Scientist: This site poses a charge problem. A loop on the target carries several acidic residues around an exposed tryptophan, while arginines and lysines sit close by. A binder has to match both signs without setting like against like. The target is a phage protein, possibly one domain of it, and the binder is a nanobody.

Target sequence: MGIRENQPNAYSLYESDGWEMLRVLPRDDGTFYLSNKGGMSDKHFKTSVTKDELAKMKRKHKLFRKEELQQQTTIDEFLF

Starting binder: EVQLVESGGGLVQAGGSLRLSCAASGFSIRSYNSYWYRQAPGKEREWVAAINTGGRIKYADSVKGRFTISRDNSKNTVYLQMNSLKPEDTAVYYCNVNTDTGGDNYDEYWGQGTQVTVSS

Colleague: Residues are numbered straight along each chain, so the binder's numbers aren't a standard antibody scheme. Nobody has measured binding here: the structures and the effects of every change are computed by a structure prediction model.

Scientist: Take the variant with N52K in CDR2 and Y106T, E108K and Y109D in CDR3. Is binding to the target predicted to drop?

Colleague: Yes, it is predicted to drop, so the starting design stays the current lead. There, the binder's Asn52 hydrogen-bonds to the backbone of the target's Asp17 and lies on Trp19. Tyr106 packs against Ala10 and Arg23, and Tyr109 against Arg4. The model finds no placement it trusts for the variant, so its new contacts can't be read. One plausible factor is Y109D, which gives up an aromatic ring beside Arg4, but four changes came together.

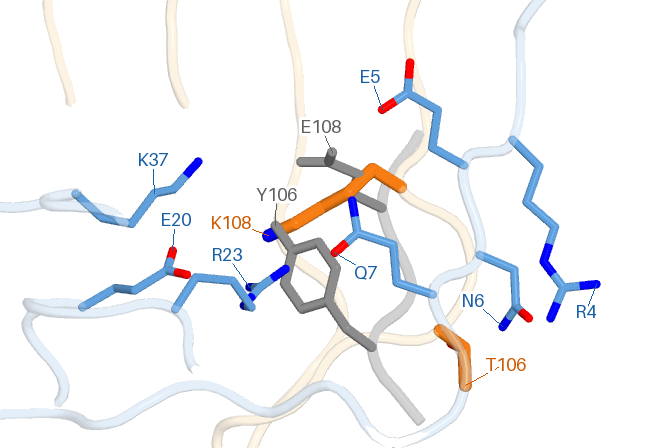
Y106T and E108K laid onto the earlier design's pose, with old side chains gray, new ones orange and target residues blue, among them Arg4, Glu5 and Arg23. Each close-up shows one of several predicted models, with close polar atoms joined by dashes; the description keeps to bonds found in a majority of the models.

Scientist: True or false: N33S in CDR1, N52G in CDR2, and D100S and Y109K in CDR3 together make a weaker binder.

Colleague: True, it is predicted to become weaker, and the lead is unchanged. In the lead, the binder's Asn33 hydrogen-bonds to the backbone of the target's Gly18, and Asp100 to Tyr14. The variant has no reliable pose. The smaller side chains probably give up some of those contacts, and Lys109 would bring positive charge towards Arg4. The blame can't be divided among the four.

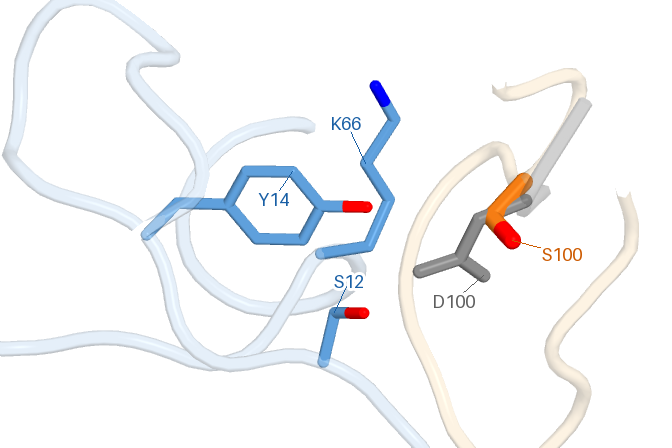
D100S laid onto the earlier design's pose, near the target's Ser12, Tyr14 and Lys66.

Scientist: Now a single change at the end of CDR3, Y109P. Does it leave the binder better or worse than the current lead?

Colleague: Worse, according to the prediction, so Tyr109 stays. That tyrosine packs on the target's Arg4. Proline has no aromatic ring to offer there, which may be why the model can't settle on a pose.

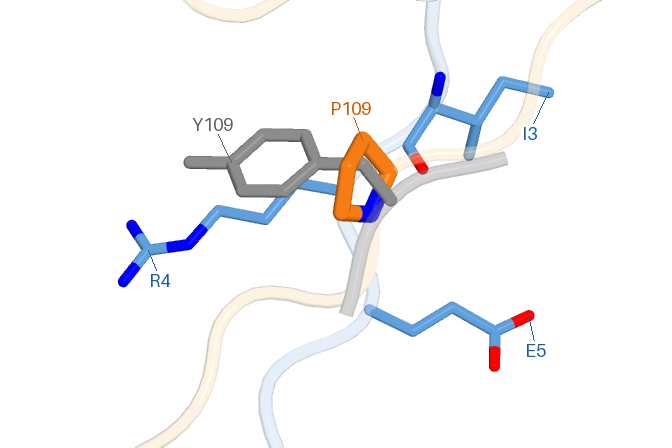
Y109P laid onto the earlier design's pose, near the target's Ile3, Arg4 and Glu5.

Scientist: And N33T in CDR1 with N98I, D104N and D107E in CDR3: does the binder become less sticky toward the target?

Colleague: Yes, less sticky by prediction, and nothing is carried forward. In the lead, the binder's Asn98 hydrogen-bonds to the target's Tyr14 and Glu20, Asp104 forms a salt bridge with Arg65, and Asp107 forms one with Arg4. Isoleucine can't hydrogen-bond through its side chain, and Asn104 has no charge for Arg65. Either could contribute, but the variant's pose is too uncertain to say which matters.

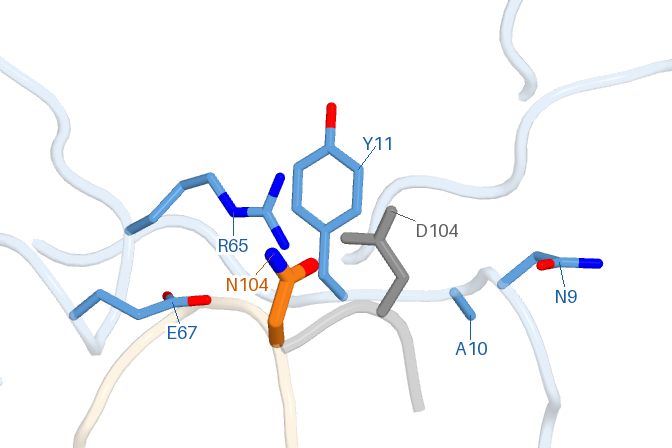
D104N laid onto the earlier design's pose, near the target's Asn9, Ala10 and Arg65.

Scientist: Judge N105D alone, in CDR3. Does predicted binding drop?

Colleague: No, it is predicted to hold steady, and the lead keeps Asn105. Both versions hydrogen-bond to the target's Asn6 and pair backbone to backbone with Ala10. The added negative charge seems to meet nothing that rewards or punishes it.

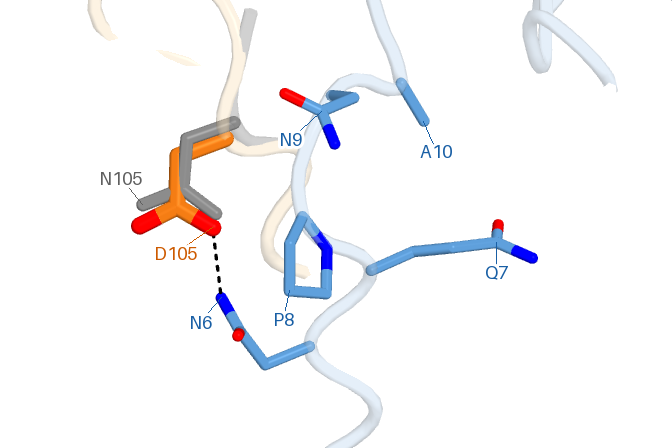
N105D beside the target's Asn6, Gln7 and Ala10.

Scientist: True or false: Y106L, also in CDR3, makes a weaker binder.

Colleague: False; predicted binding barely shifts, and Tyr106 stays in the lead. Leucine keeps the backbone pairing with the target's Gln7 but loses the one with Ala10. It still packs on Ala10 and Arg23, and adds Tyr11. In this pose, a greasy side chain seems able to stand in for the ring.

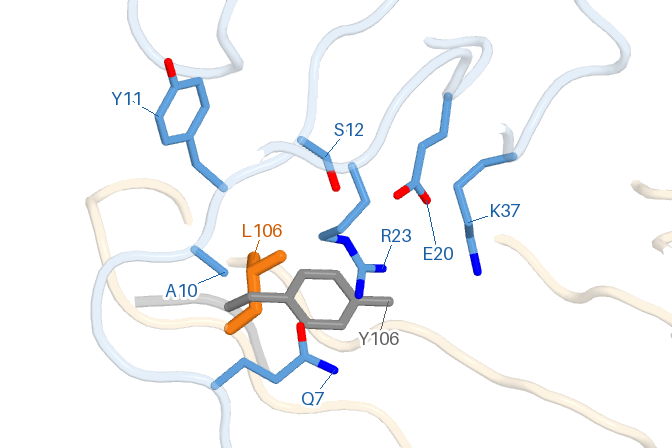
Y106L beside the target's Ala10, Tyr11 and Arg23.

Scientist: Does D100W leave the binder better or worse than the current lead?

Colleague: Worse, the model predicts, so Asp100 is kept. The aspartate hydrogen-bonds to the target's Tyr14. Tryptophan is far larger and carries no charge, so it probably fits poorly in that spot. No trustworthy pose emerges to show where it would go.

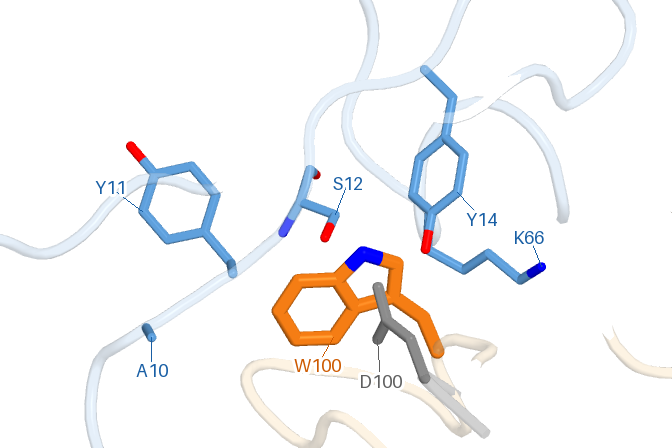
D100W laid onto the earlier design's pose, near the target's Tyr11, Tyr14 and Lys66.

Scientist: Next, N52D in CDR2. Does the binder become less sticky?

Colleague: No, it is predicted to become much stickier, and N52D is carried forward. Asp52 still packs on the target's Trp19 but loses the hydrogen bond to the backbone of Asp17. Elsewhere, the binder's Asn33 now bonds to Glu20 and Asn98 to Lys37, while Asp104 loses its salt bridge with Arg65. These contacts don't really explain so large a gain, especially for an acid placed near other acids.

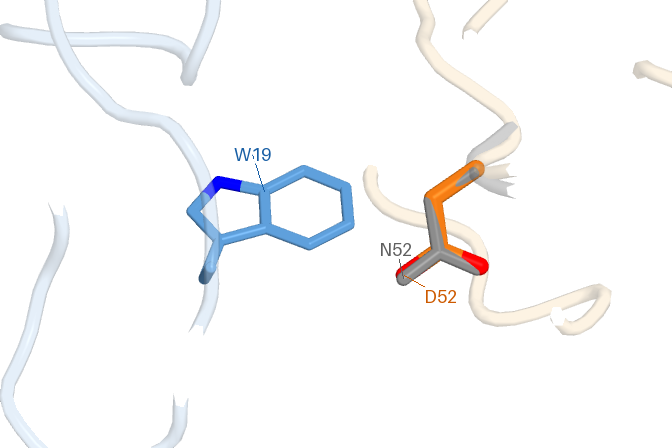
N52D, with the old binder laid onto the new pose, at the target's Trp19.

Scientist: On that new lead, four CDR3 changes: D100Y, G102H, G103Q and D107N. Does predicted binding drop?

Colleague: Yes, it is predicted to drop a long way, and the lead stands. Before the changes, the binder's Asp107 forms a salt bridge with the target's Arg4, and the backbone of Gly102 hydrogen-bonds to Tyr14. D107N removes the charge that pairs with Arg4, a likely cost. The pose is again unresolved, so the other three changes may matter as much.

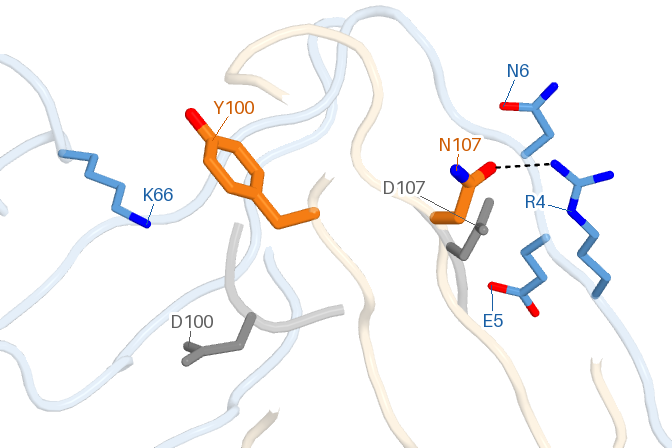
D107N and D100Y near the target's Arg4, Glu5 and Lys66.

Scientist: True or false: S34G in CDR1, K58R in CDR2, and G103Y and N105G in CDR3 make a weaker binder.

Colleague: False, it is predicted to become a stronger one, and all four changes join the lead. Arg58 keeps what Lys58 had, a salt bridge with the target's Glu15 and packing on Trp19. Tyr103 now packs on Lys66 and hydrogen-bonds to Gln70, where glycine made only slight contact. Gly105 pairs backbone to backbone with Gln7, and residue 34 has no steady target contact either way. Tyr103 adds the most visible new contacts, but nothing here isolates its share.

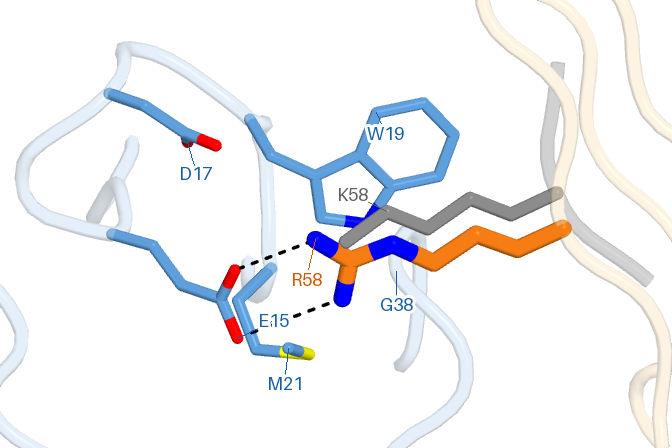
K58R beside the target's Glu15, Asp17 and Trp19.

Scientist: Then R56K and R58Y in CDR2, with G105E and E108D in CDR3. Better or worse than the current lead?

Colleague: Far worse, by prediction, so none is kept. In the lead, the binder's Arg56 forms a salt bridge with the target's Asp17 and packs on Trp19; Lys56 holds no steady contact. Tyr58 still lies on Trp19 but has no charge for Glu15. Glu105 loses the pairing with Gln7. Asp108 trades Glu108's salt bridge with Lys37 for one with Arg4, and ends up close to the acidic Glu5. The whole pose shifts, and the loss of positive charge facing the acidic loop is a reasonable suspect.

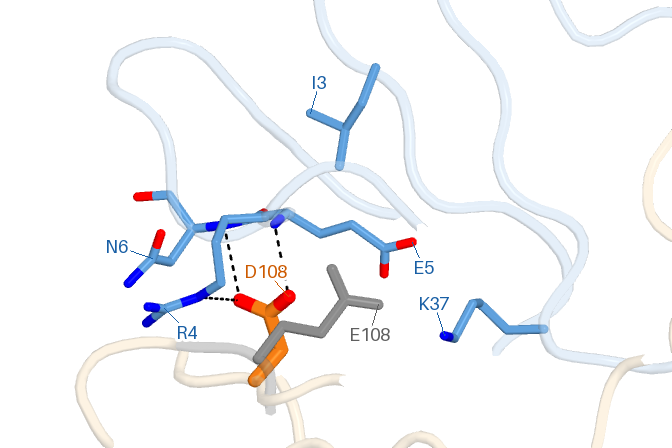
E108D near the target's Arg4, Glu5 and Lys37.

Scientist: What about Y35F in CDR1, R58P in CDR2, and G105S and Y109I in CDR3? Does the binder become less sticky?

Colleague: Yes, much less sticky in the model, and the lead holds. Phe35 still packs on the target's Lys37 but loses tyrosine's hydrogen bond to Glu20. Pro58 touches Trp19 but gives up the salt bridge with Glu15. Ser105 loses the pairing with Gln7, and Ile109 moves from Gly2 and Ile3 to Arg4. The shape contacts partly survive while polar ones vanish, which may be the cost, though the four can't be separated.

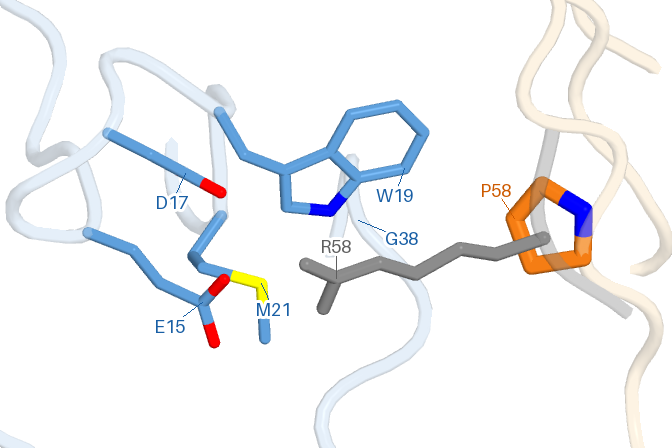
R58P near the target's Glu15, Asp17 and Trp19.

Scientist: A single change again, N96E at the start of CDR3. Does predicted binding drop?

Colleague: Yes, it is predicted to drop, so Asn96 stays. The swap looks sensible, since a hydrogen bond to the target's Lys37 becomes a salt bridge. But the binder's Asn98 loses its own bond to Lys37, and Tyr37 loses one to the backbone of Asn36. The new charge pair probably comes at its neighbours' expense.

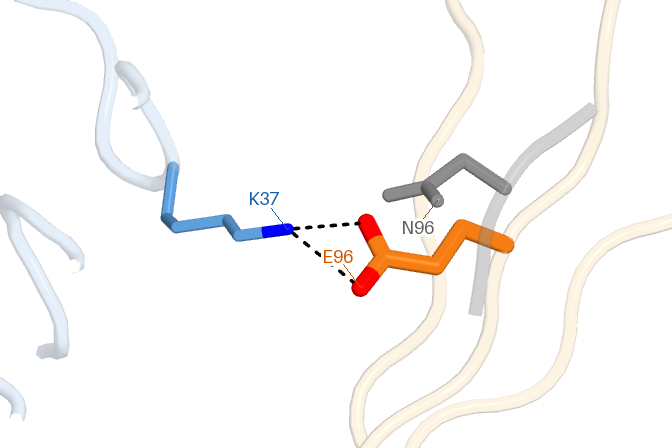
N96E at the target's Lys37.

Scientist: True or false: D107E, by itself in CDR3, makes a weaker binder.

Colleague: False, it is predicted to become stronger, and D107E is carried forward. In this lead, Asp107 has no steady contact with the target. Glu107 packs on Arg4 and forms a salt bridge with it, and the binder's Tyr106 also comes to rest on Glu5. The likely reason is reach: same charge, longer side chain.

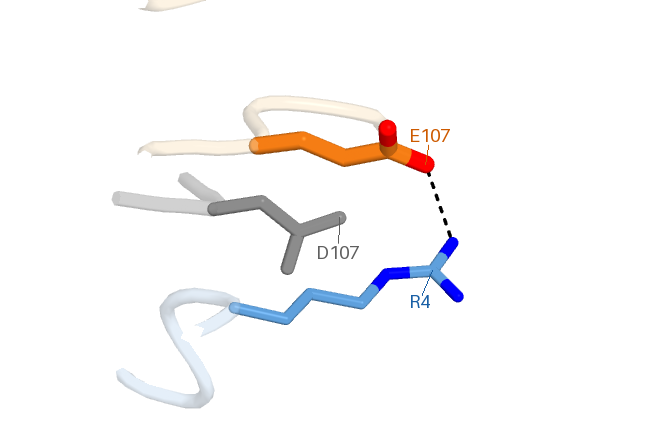
D107E at the target's Arg4.

Scientist: Does N98W, in the middle of CDR3, leave the binder better or worse?

Colleague: Far worse, by prediction, and Asn98 is kept. Trp98 keeps the hydrogen bond to the target's Glu20 and packs on Glu20, Arg23 and Lys37, but loses the bond to Lys37. Around it, the binder's Tyr35 loses its bond to Glu20, and Tyr106 slides off Glu5 and Arg23 onto Ala10 and Tyr11. The bulky ring probably crowds out its neighbours.

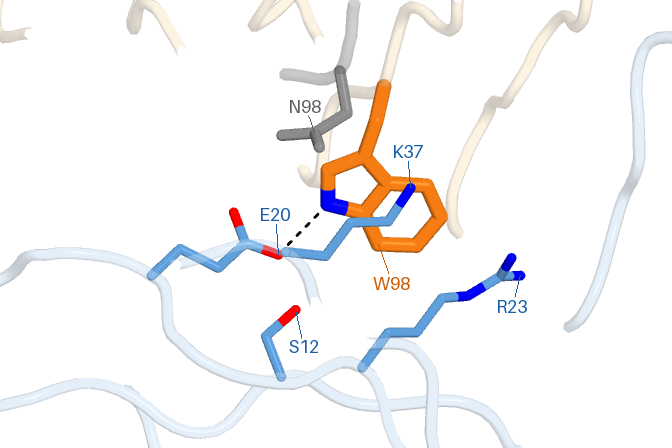
N98W among the target's Glu20, Arg23 and Lys37.

Scientist: Now D52E in CDR2 with N96K, Y106R and Y109W in CDR3. Does the binder become less sticky?

Colleague: Yes, far less sticky by prediction, and nothing changes in the lead. There, Asn96 bonds to the target's Lys37, and Tyr106 packs on Glu5 and Arg23. Lys96 and Arg106 would each set positive charge near positive charge, a plausible source of trouble. With no dependable pose, D52E and Y109W can't be cleared or blamed.

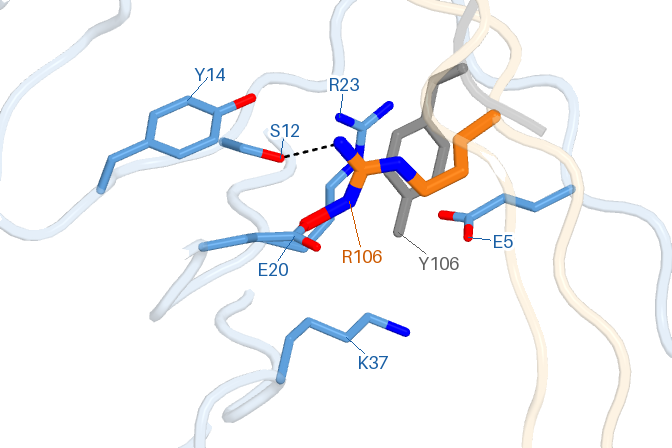
Y106R near the target's Glu5, Arg23 and Lys37.

Scientist: And S31G in CDR1, I57T in CDR2, and T101L and Y103G in CDR3? Does predicted binding drop?

Colleague: No, it is predicted to hold about steady, so the lead is not replaced. Leu101 gains packing on the target's Tyr14 and Lys66, while Gly103 loses tyrosine's packing on Lys66 but hydrogen-bonds to it through its backbone. The binder's Asn33 loses its bond to Glu20, and Arg56 its bond to the backbone of Asp17. Gains and losses seem to offset each other.

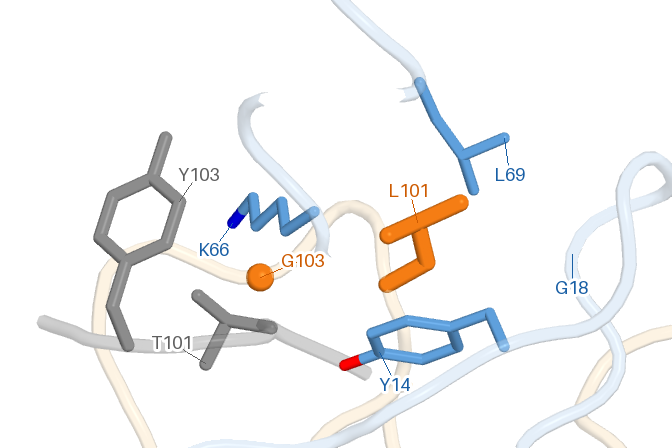
T101L and Y103G, with the old binder laid onto the new pose, near the target's Tyr14 and Lys66.

Scientist: So which design comes out best overall?

Colleague: The lead that D107E produced. It carries N52D, S34G, K58R, G103Y, N105G and D107E, and is predicted to bind far better than the start.

Best design: EVQLVESGGGLVQAGGSLRLSCAASGFSIRSYNGYWYRQAPGKEREWVAAIDTGGRIRYADSVKGRFTISRDNSKNTVYLQMNSLKPEDTAVYYCNVNTDTGYDGYEEYWGQGTQVTVSS

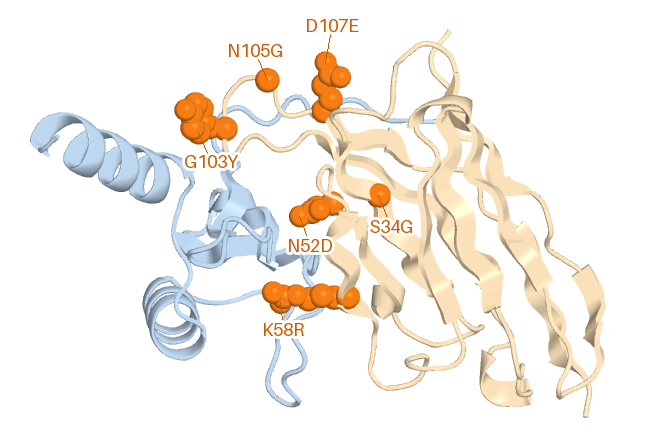
The whole final complex, target pale blue and binder pale orange, with the side chains that differ from the start as orange spheres.

Scientist: What does this target want from a binder, then?

Colleague: At the acidic loop, the predictions favor arginine at binder positions 56 and 58, where it meets the target's Asp17 and Glu15 while lying on Trp19. Replacements that lose those salt bridges appear only in losing groups, so the case is suggestive. Position 52 favors aspartate over asparagine on its own, for reasons the contacts leave open.

Scientist: And around Lys37 and Arg4?

Colleague: Around Lys37 and Glu20, they favor small polar side chains: asparagine at 96 and 98. Glutamate at 96 and tryptophan at 98 each lose alone. Tyr35 and Glu108 make fitting polar contacts there, though their replacements were only tried in groups. For Arg4, glutamate at 107 beats aspartate in the later lead; the same change sat in a losing group on the starting design, so context may matter. Tyr109 is worth keeping, since proline loses alone and every other replacement sits in a losing group.

Scientist: Where is there freedom, and what should be avoided?

Colleague: Position 105 accepts aspartate and 106 accepts leucine, at least in the starting pose. Tyr103 helps make contact with Lys66, but may be dispensable when leucine sits at 101. Avoid tryptophan at 100, bulk at 98, and positive charge pointed at Arg4, Arg23 or Lys37. Above all, a new contact is no gain if it costs the neighbours theirs.